# Mutating an antibody Fv against a glutathione binding-like protein

The target is a glutathione binding-like protein from Photobacterium phosphoreum.

Target sequence: MADKYNDFISNDIISRTKTIEWLFYQASTEGTVFGAYGHFSTYHNDKIIDTYPRERYLKETIIVLNYINSELNNKLFLVENKYSIADIAMFPWIIWIINFYNIEDVIDMSIYSNITDWVARCCARPETIKGLDTYHYLNIKNNQ

Starting Fv, numbered sequentially along each chain: VH: QVQLQHSGGGLEQPGGSLRISCAASGFTLDFYDMSWVRQAPGKGLQWVSTIRHFDVAIHYADSVRGRFTVSRDTSKNMVYLQMNSLRVEDTALYYCVKEQENTDFWGQGTLVTVSS VL: DIQMTQSPATLSVSPGETVTLSCRASQSVGNGMAWYRHKAGQAPMILVSGGGYRPSGAPARFSGSGYGTEFTLTITSLQSEDFAVYYCLQNTGGRLTFGQGTKVEVK

Folding the sequences together gives this model.
């Protein structure tokens, strides 16, 4: 895995810097915001009478989606039209909020066509297909 | 609103071919598992096929494997079931089903009749 | 494939009664079980998923329980629309298996 990730990092210092920025964004913002939304909408929604936390993190989720969609404008991938570890870190959360958190119940994802097209490009790669097939817990079906 | 609109049903002879379709709207089609389920006259529900999200896997019931092909076309928001080498026992009402976490959505079905 | 066996095959009851339907899997499906009501002329409607979760739109009179190989659906205070056929379903890795159905009919 580590050696494979090294193949996806650009040797250009600017592209490396942008890649590191995306990895930080995933760890500090995308994952935390989407995870918090899931906490208040899917895992505990039936136990929480106050809707403010779910509404707050829905707004934060929209901010993250707007940012990613804007950054993908006229790009195939997050960094310089080359599939990299930035994409690998970021795109699975989009699948998760749609498949597991049912975000399309409350957000019209068709307005984020840059995101959905980008995820489709990532998922069309042969190595990604093998990974998606082996990640059974990312498959949000109501079965064990 | 999730909507699943069926088309393409009809009458065919044994050994013939027919393609039935499911037009999807209100959701991003690639992201979901889509299933075909059928019900023959006087019989129960029978699963036919599933195409997993992003086409990561495609599964068929043993009774249709090698004869039926499920596919999707996301540019047209369509799910297809190509039915070849039809048999009388393939006569049924065919449902398109969208699978999601903890629930699903069914179309109203399209009738396929296979008889001489 | 995992076989799903429902019992009873037919149940004759009066409106307002409480009934319990059973479904047995040939091997463990964990909580990967759903229940459907199917009225003639309509698409099947999911009532319970995950062995016990009631999806939005499913009436509160439906409750499910079970894990592994033994599952039940309870319908309290049967309504006129509940005289229908009920199916259990397992979904293991994208291969679905329905039970043969239980018909609930008016006595």
């Amino acid at each position: 895995m580590a050696d494979k990730y090294n193949d996806f990092i650009s040797n250009d210092i600017i592209s490396r810097t942008k890649t590191i920025e995306w990895l930080f964004y995933q760890a500090s913002t995308e994952g935390t915001v989407f995870g918090a939304y899931g906490h208040f909408s899917t895992y505990h929604n039936d136990k929480i009478i106050d809707t403010y936390p779910r509404e707050r993190y829905l707004k934060e989720t929209i901010i993250v989606l707007n940012y990613i969609n804007s950054e993908l404008n006229n790009k195939l991938f997050l960094v310089e039209n080359k599939y990299s570890i930035a994409d690998i870190a970021m795109f699975p959360w989009i699948i998760w909020i749609i498949n597991f958190y049912n975000i399309e119940d409350v957000i019209d994802m068709s307005i984020y066509s840059n995101i959905t097209d980008w995820v489709a490009r990532c998922c069309a790669r042969p190595e990604t297909i093998k990974g998606l097939d082996t990640y059974h817990y990312l498959n949000i079906k109501n079965n064990q | 609103q999730v909507q699943l609109q069926h088309s393409g049903g009809g009458l065919e002879q044994p050994g013939g071919s027919l393609r039935i379709s499911c037009a999807a709207s209100g959701f991003t089609l690639d992201f979901y598992d889509m299933s075909w389920v059928r019900q023959a006259p006087g019989k129960g529900l029978q699963w036919v096929s599933t195409i997993r999200h992003f086409d990561v896997a495609i599964h068929y019931a043993d009774s249709v494997r090698g004869r039926f092909t499920v596919s999707r076309d996301t540019s047209k928001n369509m799910v297809y079931l190509q039915m070849n080498s039809l048999r009388v026992e393939d006569t049924a009402l065919y449902y398109c089903v969208k699978e999601q976490e903890n629930t699903d959505f069914w179309g109203q079905g399209t009738l396929v009749t296979v008889s001489s | 494939d995992i076989q799903m066996t429902q019992s009873p095959a037919t149940l004759s009851v009066s409106p307002g009664e409480t009934v319990t339907l059973s479904c047995r899997a040939s091997q463990s499906v964990g909580n990967g079980m759903a229940w459907y009501r199917h009225k003639a002329g309509q698409a099947p409607m999911i009532l319970v998923s995950g062995g016990g979760y009631r999806p939005s739109g499913a009436p509160a009179r439906f409750s499910g329980s079970g894990y592994g190989t033994e599952f039940t659906l309870t319908i309290t205070s049967l309504q006129s629309e509940d005289f229908a056929v009920y199916y259990c379903l397992q979904n293991t890795g994208g291969r679905l298996t329905f039970g043969q159905g239980t018909k609930v009919e008016v006595k």

All structures and binding changes described here are computed predictions, not laboratory observations.

## The light-chain loops and heavy CDR-H1

Light Thr92, in CDR-L3, makes no steady contact with the target. Is light T92S bad news for binding?

It is predicted to be neither good nor bad, so the starting design remains the incumbent, the best design so far. Serine makes no steady contact either, which suggests that the lost methyl group has little to do at the interface.

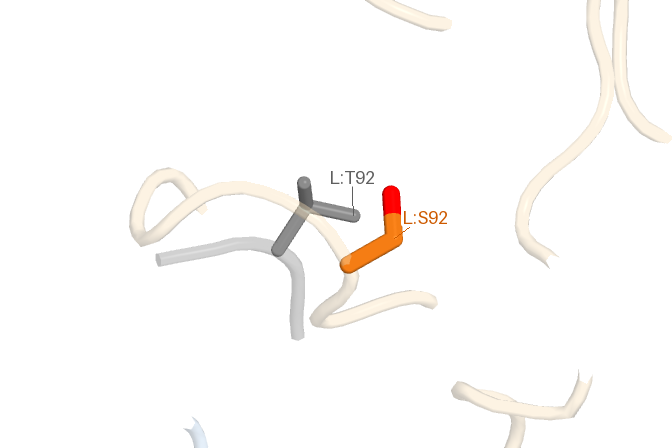
Light T92S is overlaid with the old side chain gray and the new one orange; target residues, blue in other close-ups, are too distant to draw. In every panel, a dashed line is a polar contact in that particular model; the text goes by what most predictions agree on, which may be fewer bonds.

Heavy Phe31, in CDR-H1, lies against target Ile94, Ile95, Ile98, Thr116 and Val119, and its backbone hydrogen-bonds to target Asn99. How does heavy F31T affect the favourability of binding?

Predicted favourability goes down, and the incumbent stays. The variant cannot be placed reliably on the target. Small, polar threonine probably covers this largely hydrophobic patch less well than a phenyl ring.

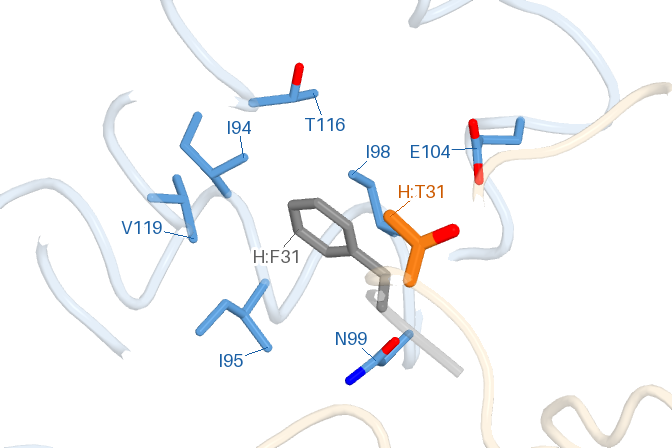
Heavy F31T is laid onto the earlier pose beside target Ile94, Ile95, Ile98, Thr116 and Val119.

Light Gly50, in CDR-L2, only grazes target Asn142. Does light G50A enhance binding?

No, modelled binding is essentially unaltered, and the mutation is not kept. The pose shifts, the alanine brushes target Lys141, and heavy Val56 loses its contact with target Leu132. Trading one marginal contact for another seems to offer little.

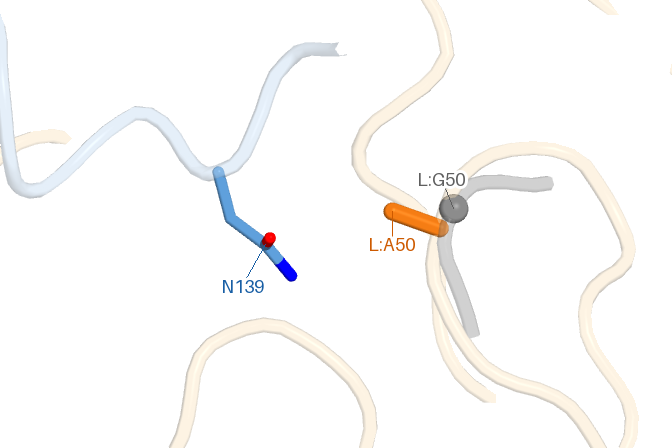
Light G50A appears near target Asn139, with the old binder laid onto the new pose.

Heavy F31L puts leucine where the phenyl ring meets the patch around target Ile98 and Val119. In which direction does affinity shift?

Downward: predicted affinity drops, so phenylalanine stays. No dependable pose emerges. Leucine is hydrophobic too, so the patch may need the size or flat shape of the ring as well.

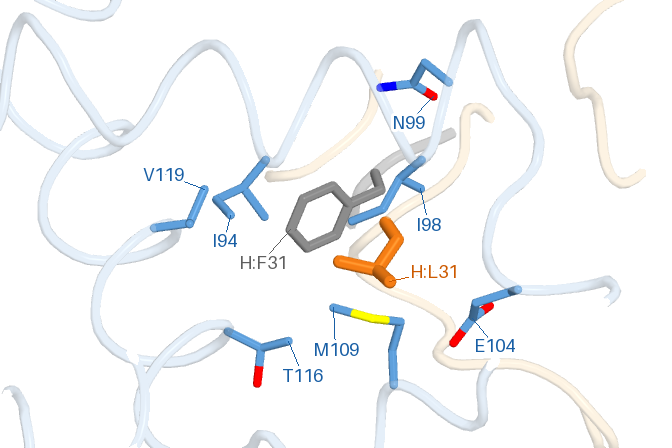
Heavy F31L is shown with target Ile94, Ile98, Met109, Thr116 and Val119.

## Heavy CDR-H2 and the first loop of each chain

Heavy Val56, in CDR-H2, rests against target Leu132. Would heavy V56W be a step backward?

Yes, predicted binding worsens greatly, and valine is retained. The variant's position on the target is uncertain. A plausible explanation is that tryptophan's bulky double ring does not fit a space that suits valine.

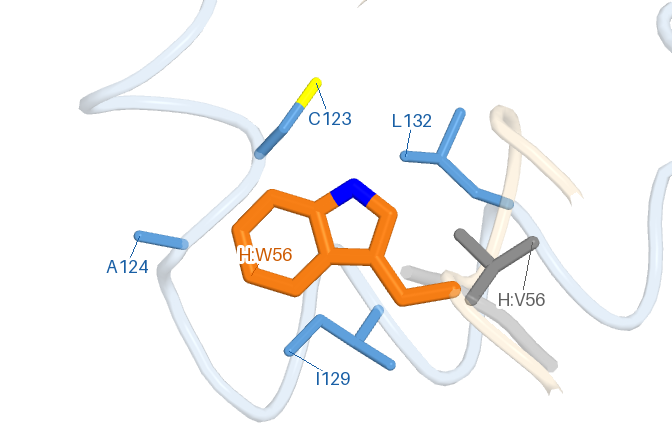
Heavy V56W is laid onto the earlier pose beside target Cys123, Ala124, Ile129 and Leu132.

Light Gly32, in CDR-L1, has no lasting contact with the target. Does light G32A spell trouble for binding?

No, the prediction is about the same, and the incumbent stands. The alanine just reaches target Asn142, while heavy Gln100 gains a contact with target Asn102. There appears to be room for a methyl group but little reward for it.

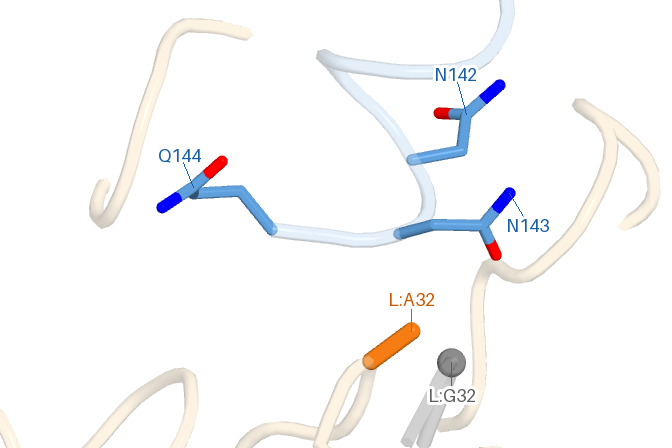
Light G32A is shown with target Asn142, Asn143 and Gln144.

Heavy Tyr32, in CDR-H1, presses against target Ile98 and Glu104 and hydrogen-bonds to that glutamate. What does heavy Y32L do to the favourability of binding?

Computed favourability falls sharply, and the mutation is dropped. The complex has no well-defined arrangement. Leucine lacks both the aromatic ring and the hydroxyl, so it probably cannot serve a hydrophobic neighbour and an acidic one together.

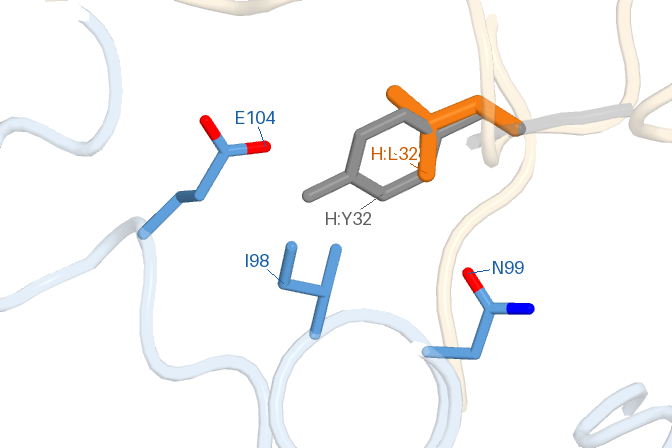
Heavy Y32L is laid onto the earlier pose beside target Ile98, Asn99 and Glu104.

Light Asn31, in CDR-L1, makes glancing contact with target Asn143. Does the light N31Y variant bind better?

No, it is predicted to bind less well, so asparagine stays. The pose is unreliable. A large ring may be awkward beside the target's polar tail, but the faint original contact does not explain the loss.

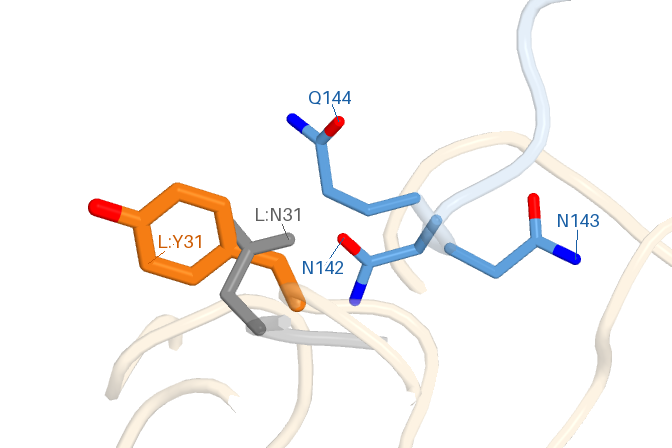
Light N31Y is laid onto the earlier pose beside target Asn142, Asn143 and Gln144.

Heavy Y32M replaces the tyrosine that meets target Ile98 and Glu104 with flexible methionine. Which way does affinity move?

Predicted affinity moves steeply downward, and tyrosine is retained. Again the binder has no clear placement. With leucine and methionine both faring poorly, the position probably depends on the ring, the hydrogen bond or both; these trials cannot separate them.

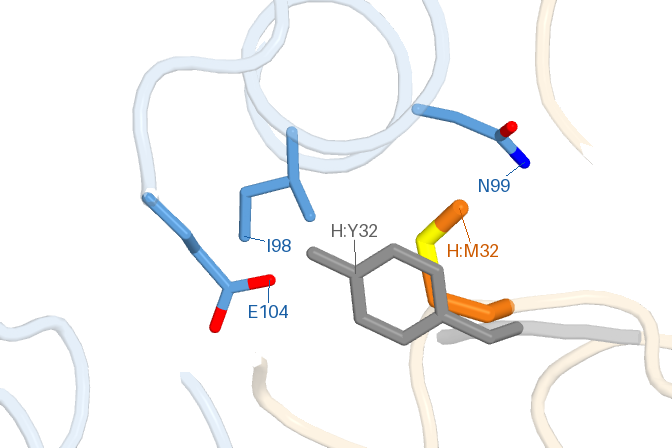
Heavy Y32M is shown with target Ile98, Asn99 and Glu104.

## The helical surface around target Ile95 and Val119

Heavy Phe54, in CDR-H2, nestles against target Ile95, Val119, Ala120 and Cys123. Would heavy F54S set the binder back?

Yes, modelled binding is far worse, and the incumbent is unchanged. No trustworthy structure results. Serine is short and polar, and likely leaves this nonpolar surface uncovered.

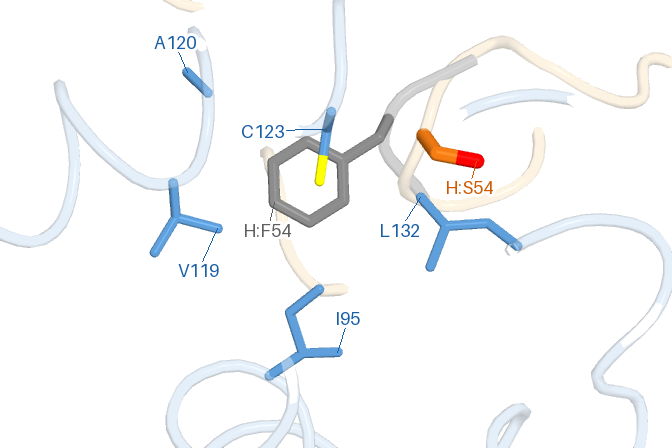
Heavy F54S is laid onto the earlier pose beside target Ile95, Val119, Ala120 and Cys123.

Heavy F54L offers the same target surface a branched hydrocarbon in place of the ring. Is that bad news for binding?

Yes, the predicted loss is large, so leucine is not adopted. Its contacts cannot be assigned with confidence. As at heavy position 31, hydrophobic character alone seems not to replace the reach and broad face of phenylalanine.

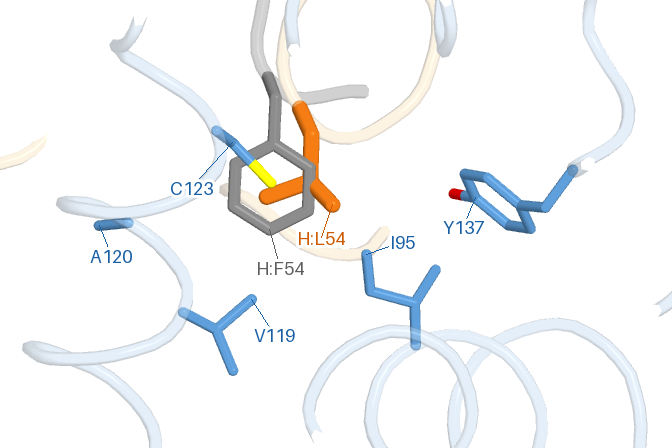
Heavy F54L is shown with target Ile95, Val119, Ala120, Cys123 and Tyr137.

Heavy F54K puts lysine where that ring contacts target Val119 and its neighbours. How is the favourability of binding affected?

It is computed to go far down, and phenylalanine stays. The binding geometry is unresolved. Burying a charge could be costly, but serine and leucine also do very poorly, making the missing ring the likelier common cause.

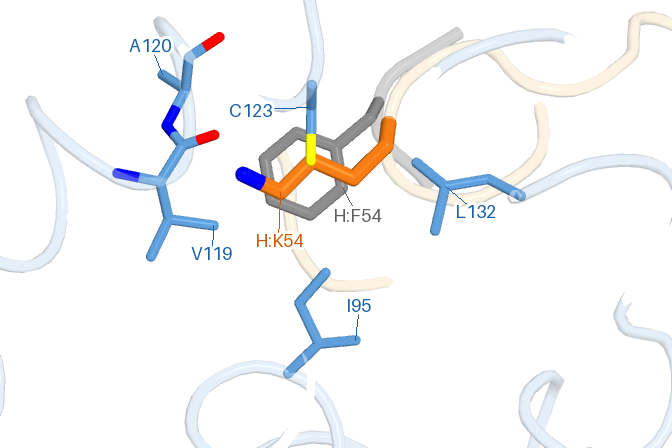
Heavy F54K is laid onto the earlier pose beside target Ile95, Val119, Ala120 and Cys123.

Back in CDR-H1, heavy Phe31 covers the patch that includes target Ile94, Ile95 and Ile98. Does heavy F31V enhance binding?

No, it greatly reduces predicted binding and is discarded. No convincing pose is found. Valine, like threonine and leucine, probably cannot fill the ring's place, though the contacts do not explain why it fares worst.

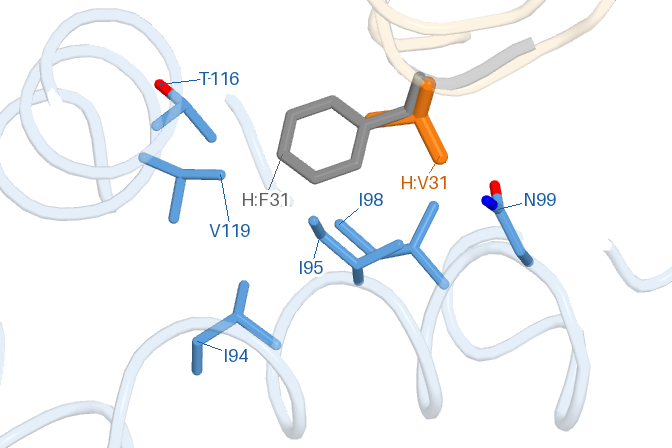
Heavy F31V is laid onto the earlier pose beside target Ile94, Ile95, Ile98, Thr116 and Val119.

## Heavy CDR-H3 and CDR-H2

Heavy Glu101, in CDR-H3, sits against target Phe100 and Ile140. In which direction does heavy E101F shift affinity?

Upward: predicted affinity rises greatly, and this variant becomes the incumbent. In a shifted pose, heavy Phe101 contacts target Ile95, Trp96, Asn99, Phe100, Tyr135 and Tyr137, and its backbone hydrogen-bonds to the backbones of target Asn99 and Leu138. Heavy Asn102 now touches target Phe100 and hydrogen-bonds to its backbone, while heavy Phe31 and Phe54 give up target Ile95.

This aromatic-rich region probably suits a phenyl ring much better than a carboxylate, which is costly to remove from water. The new hydrogen bonds may add to the gain.

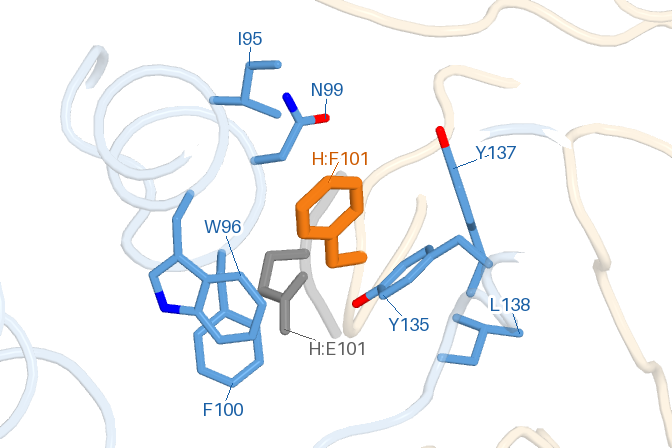
Heavy E101F appears among target Ile95, Trp96, Asn99, Phe100, Tyr135 and Tyr137, with the old binder laid onto the new pose.

In this incumbent, heavy His53 of CDR-H2 leans on target Leu132. Would adding heavy H53L be a step backward?

No, it is a predicted step forward, and heavy H53L+E101F becomes the incumbent. The leucine settles against target Ile95, and heavy Arg52 gains a contact with target His136. A nonpolar side chain may suit that isoleucine better than histidine does, restoring some of the coverage given up in the previous trial.

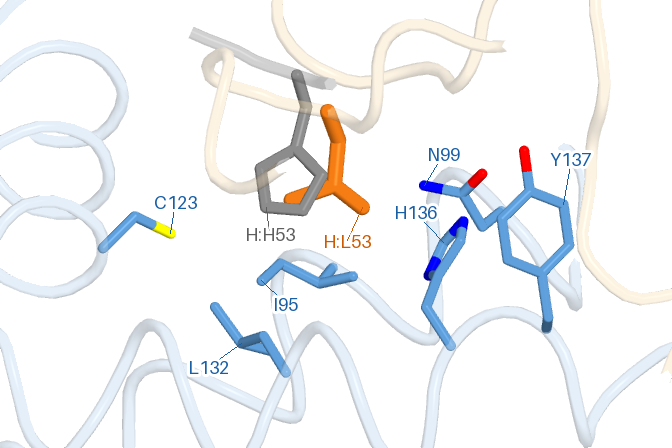
Heavy H53L is shown with target Ile95, Asn99, Cys123, Leu132, His136 and Tyr137.

Further along CDR-H2, heavy Ala57 lies against target Asp133. Is heavy A57G bad news for binding?

No, its predicted effect is about neutral, and the incumbent keeps alanine. Glycine only skims target Asp133, while heavy Phe101 picks up target Ile140. The methyl group may matter little, or these changes may offset each other.

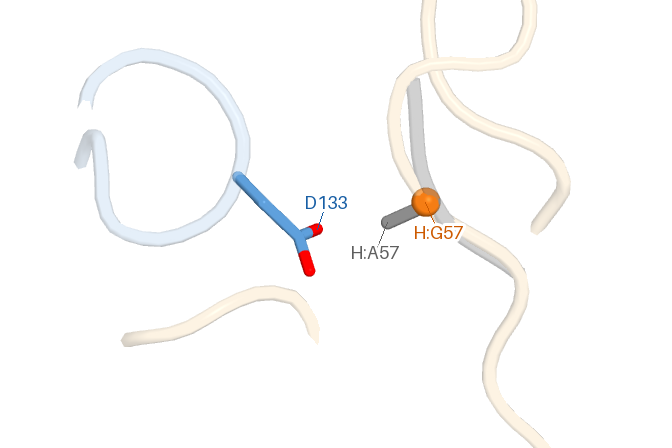
Heavy A57G is shown with target Asp133.

## The interface as a whole

The best design overall is heavy H53L+E101F, which is predicted to bind far better than the starting Fv and has a confidently modelled interface.

Final sequence: VH: QVQLQHSGGGLEQPGGSLRISCAASGFTLDFYDMSWVRQAPGKGLQWVSTIRLFDVAIHYADSVRGRFTVSRDTSKNMVYLQMNSLRVEDTALYYCVKEQFNTDFWGQGTLVTVSS VL: DIQMTQSPATLSVSPGETVTLSCRASQSVGNGMAWYRHKAGQAPMILVSGGGYRPSGAPARFSGSGYGTEFTLTITSLQSEDFAVYYCLQNTGGRLTFGQGTKVEVK

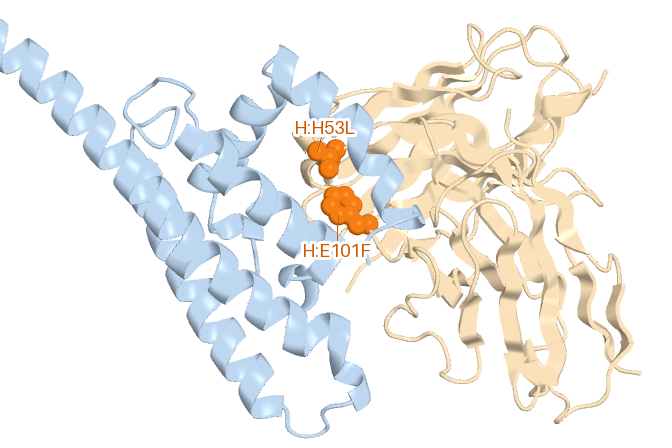
The final complex has the target in pale blue and the binder in pale orange, with the heavy H53L+E101F side chains as orange spheres.

The predictions favour a binder whose heavy chain covers the target's hydrophobic helical surface with aromatic rings. That means phenylalanine at heavy 31 against target Ile94, Ile98 and Val119, at heavy 54 against target Val119, Ala120 and Cys123, and at heavy 101 against target Ile95, Trp96 and Phe100. They also favour tyrosine at heavy 32, hydrogen-bonded to target Glu104, leucine at heavy 53 beside target Ile95, and compact valine at heavy 56.

Polar contacts surround this core in the model, although no trial mutates the following residues. Heavy Thr28 hydrogen-bonds to target Glu104, heavy Asp33 to target His136 and heavy His59 to target Asp133, which also forms a salt bridge with heavy Arg52.

The predictions argue against non-aromatic replacements at heavy 31, 32 and 54, glutamate at heavy 101, and bulky rings at heavy 56 or light 31. The small changes tried at light 32, 50 and 92 are tolerated but bring no expected gain.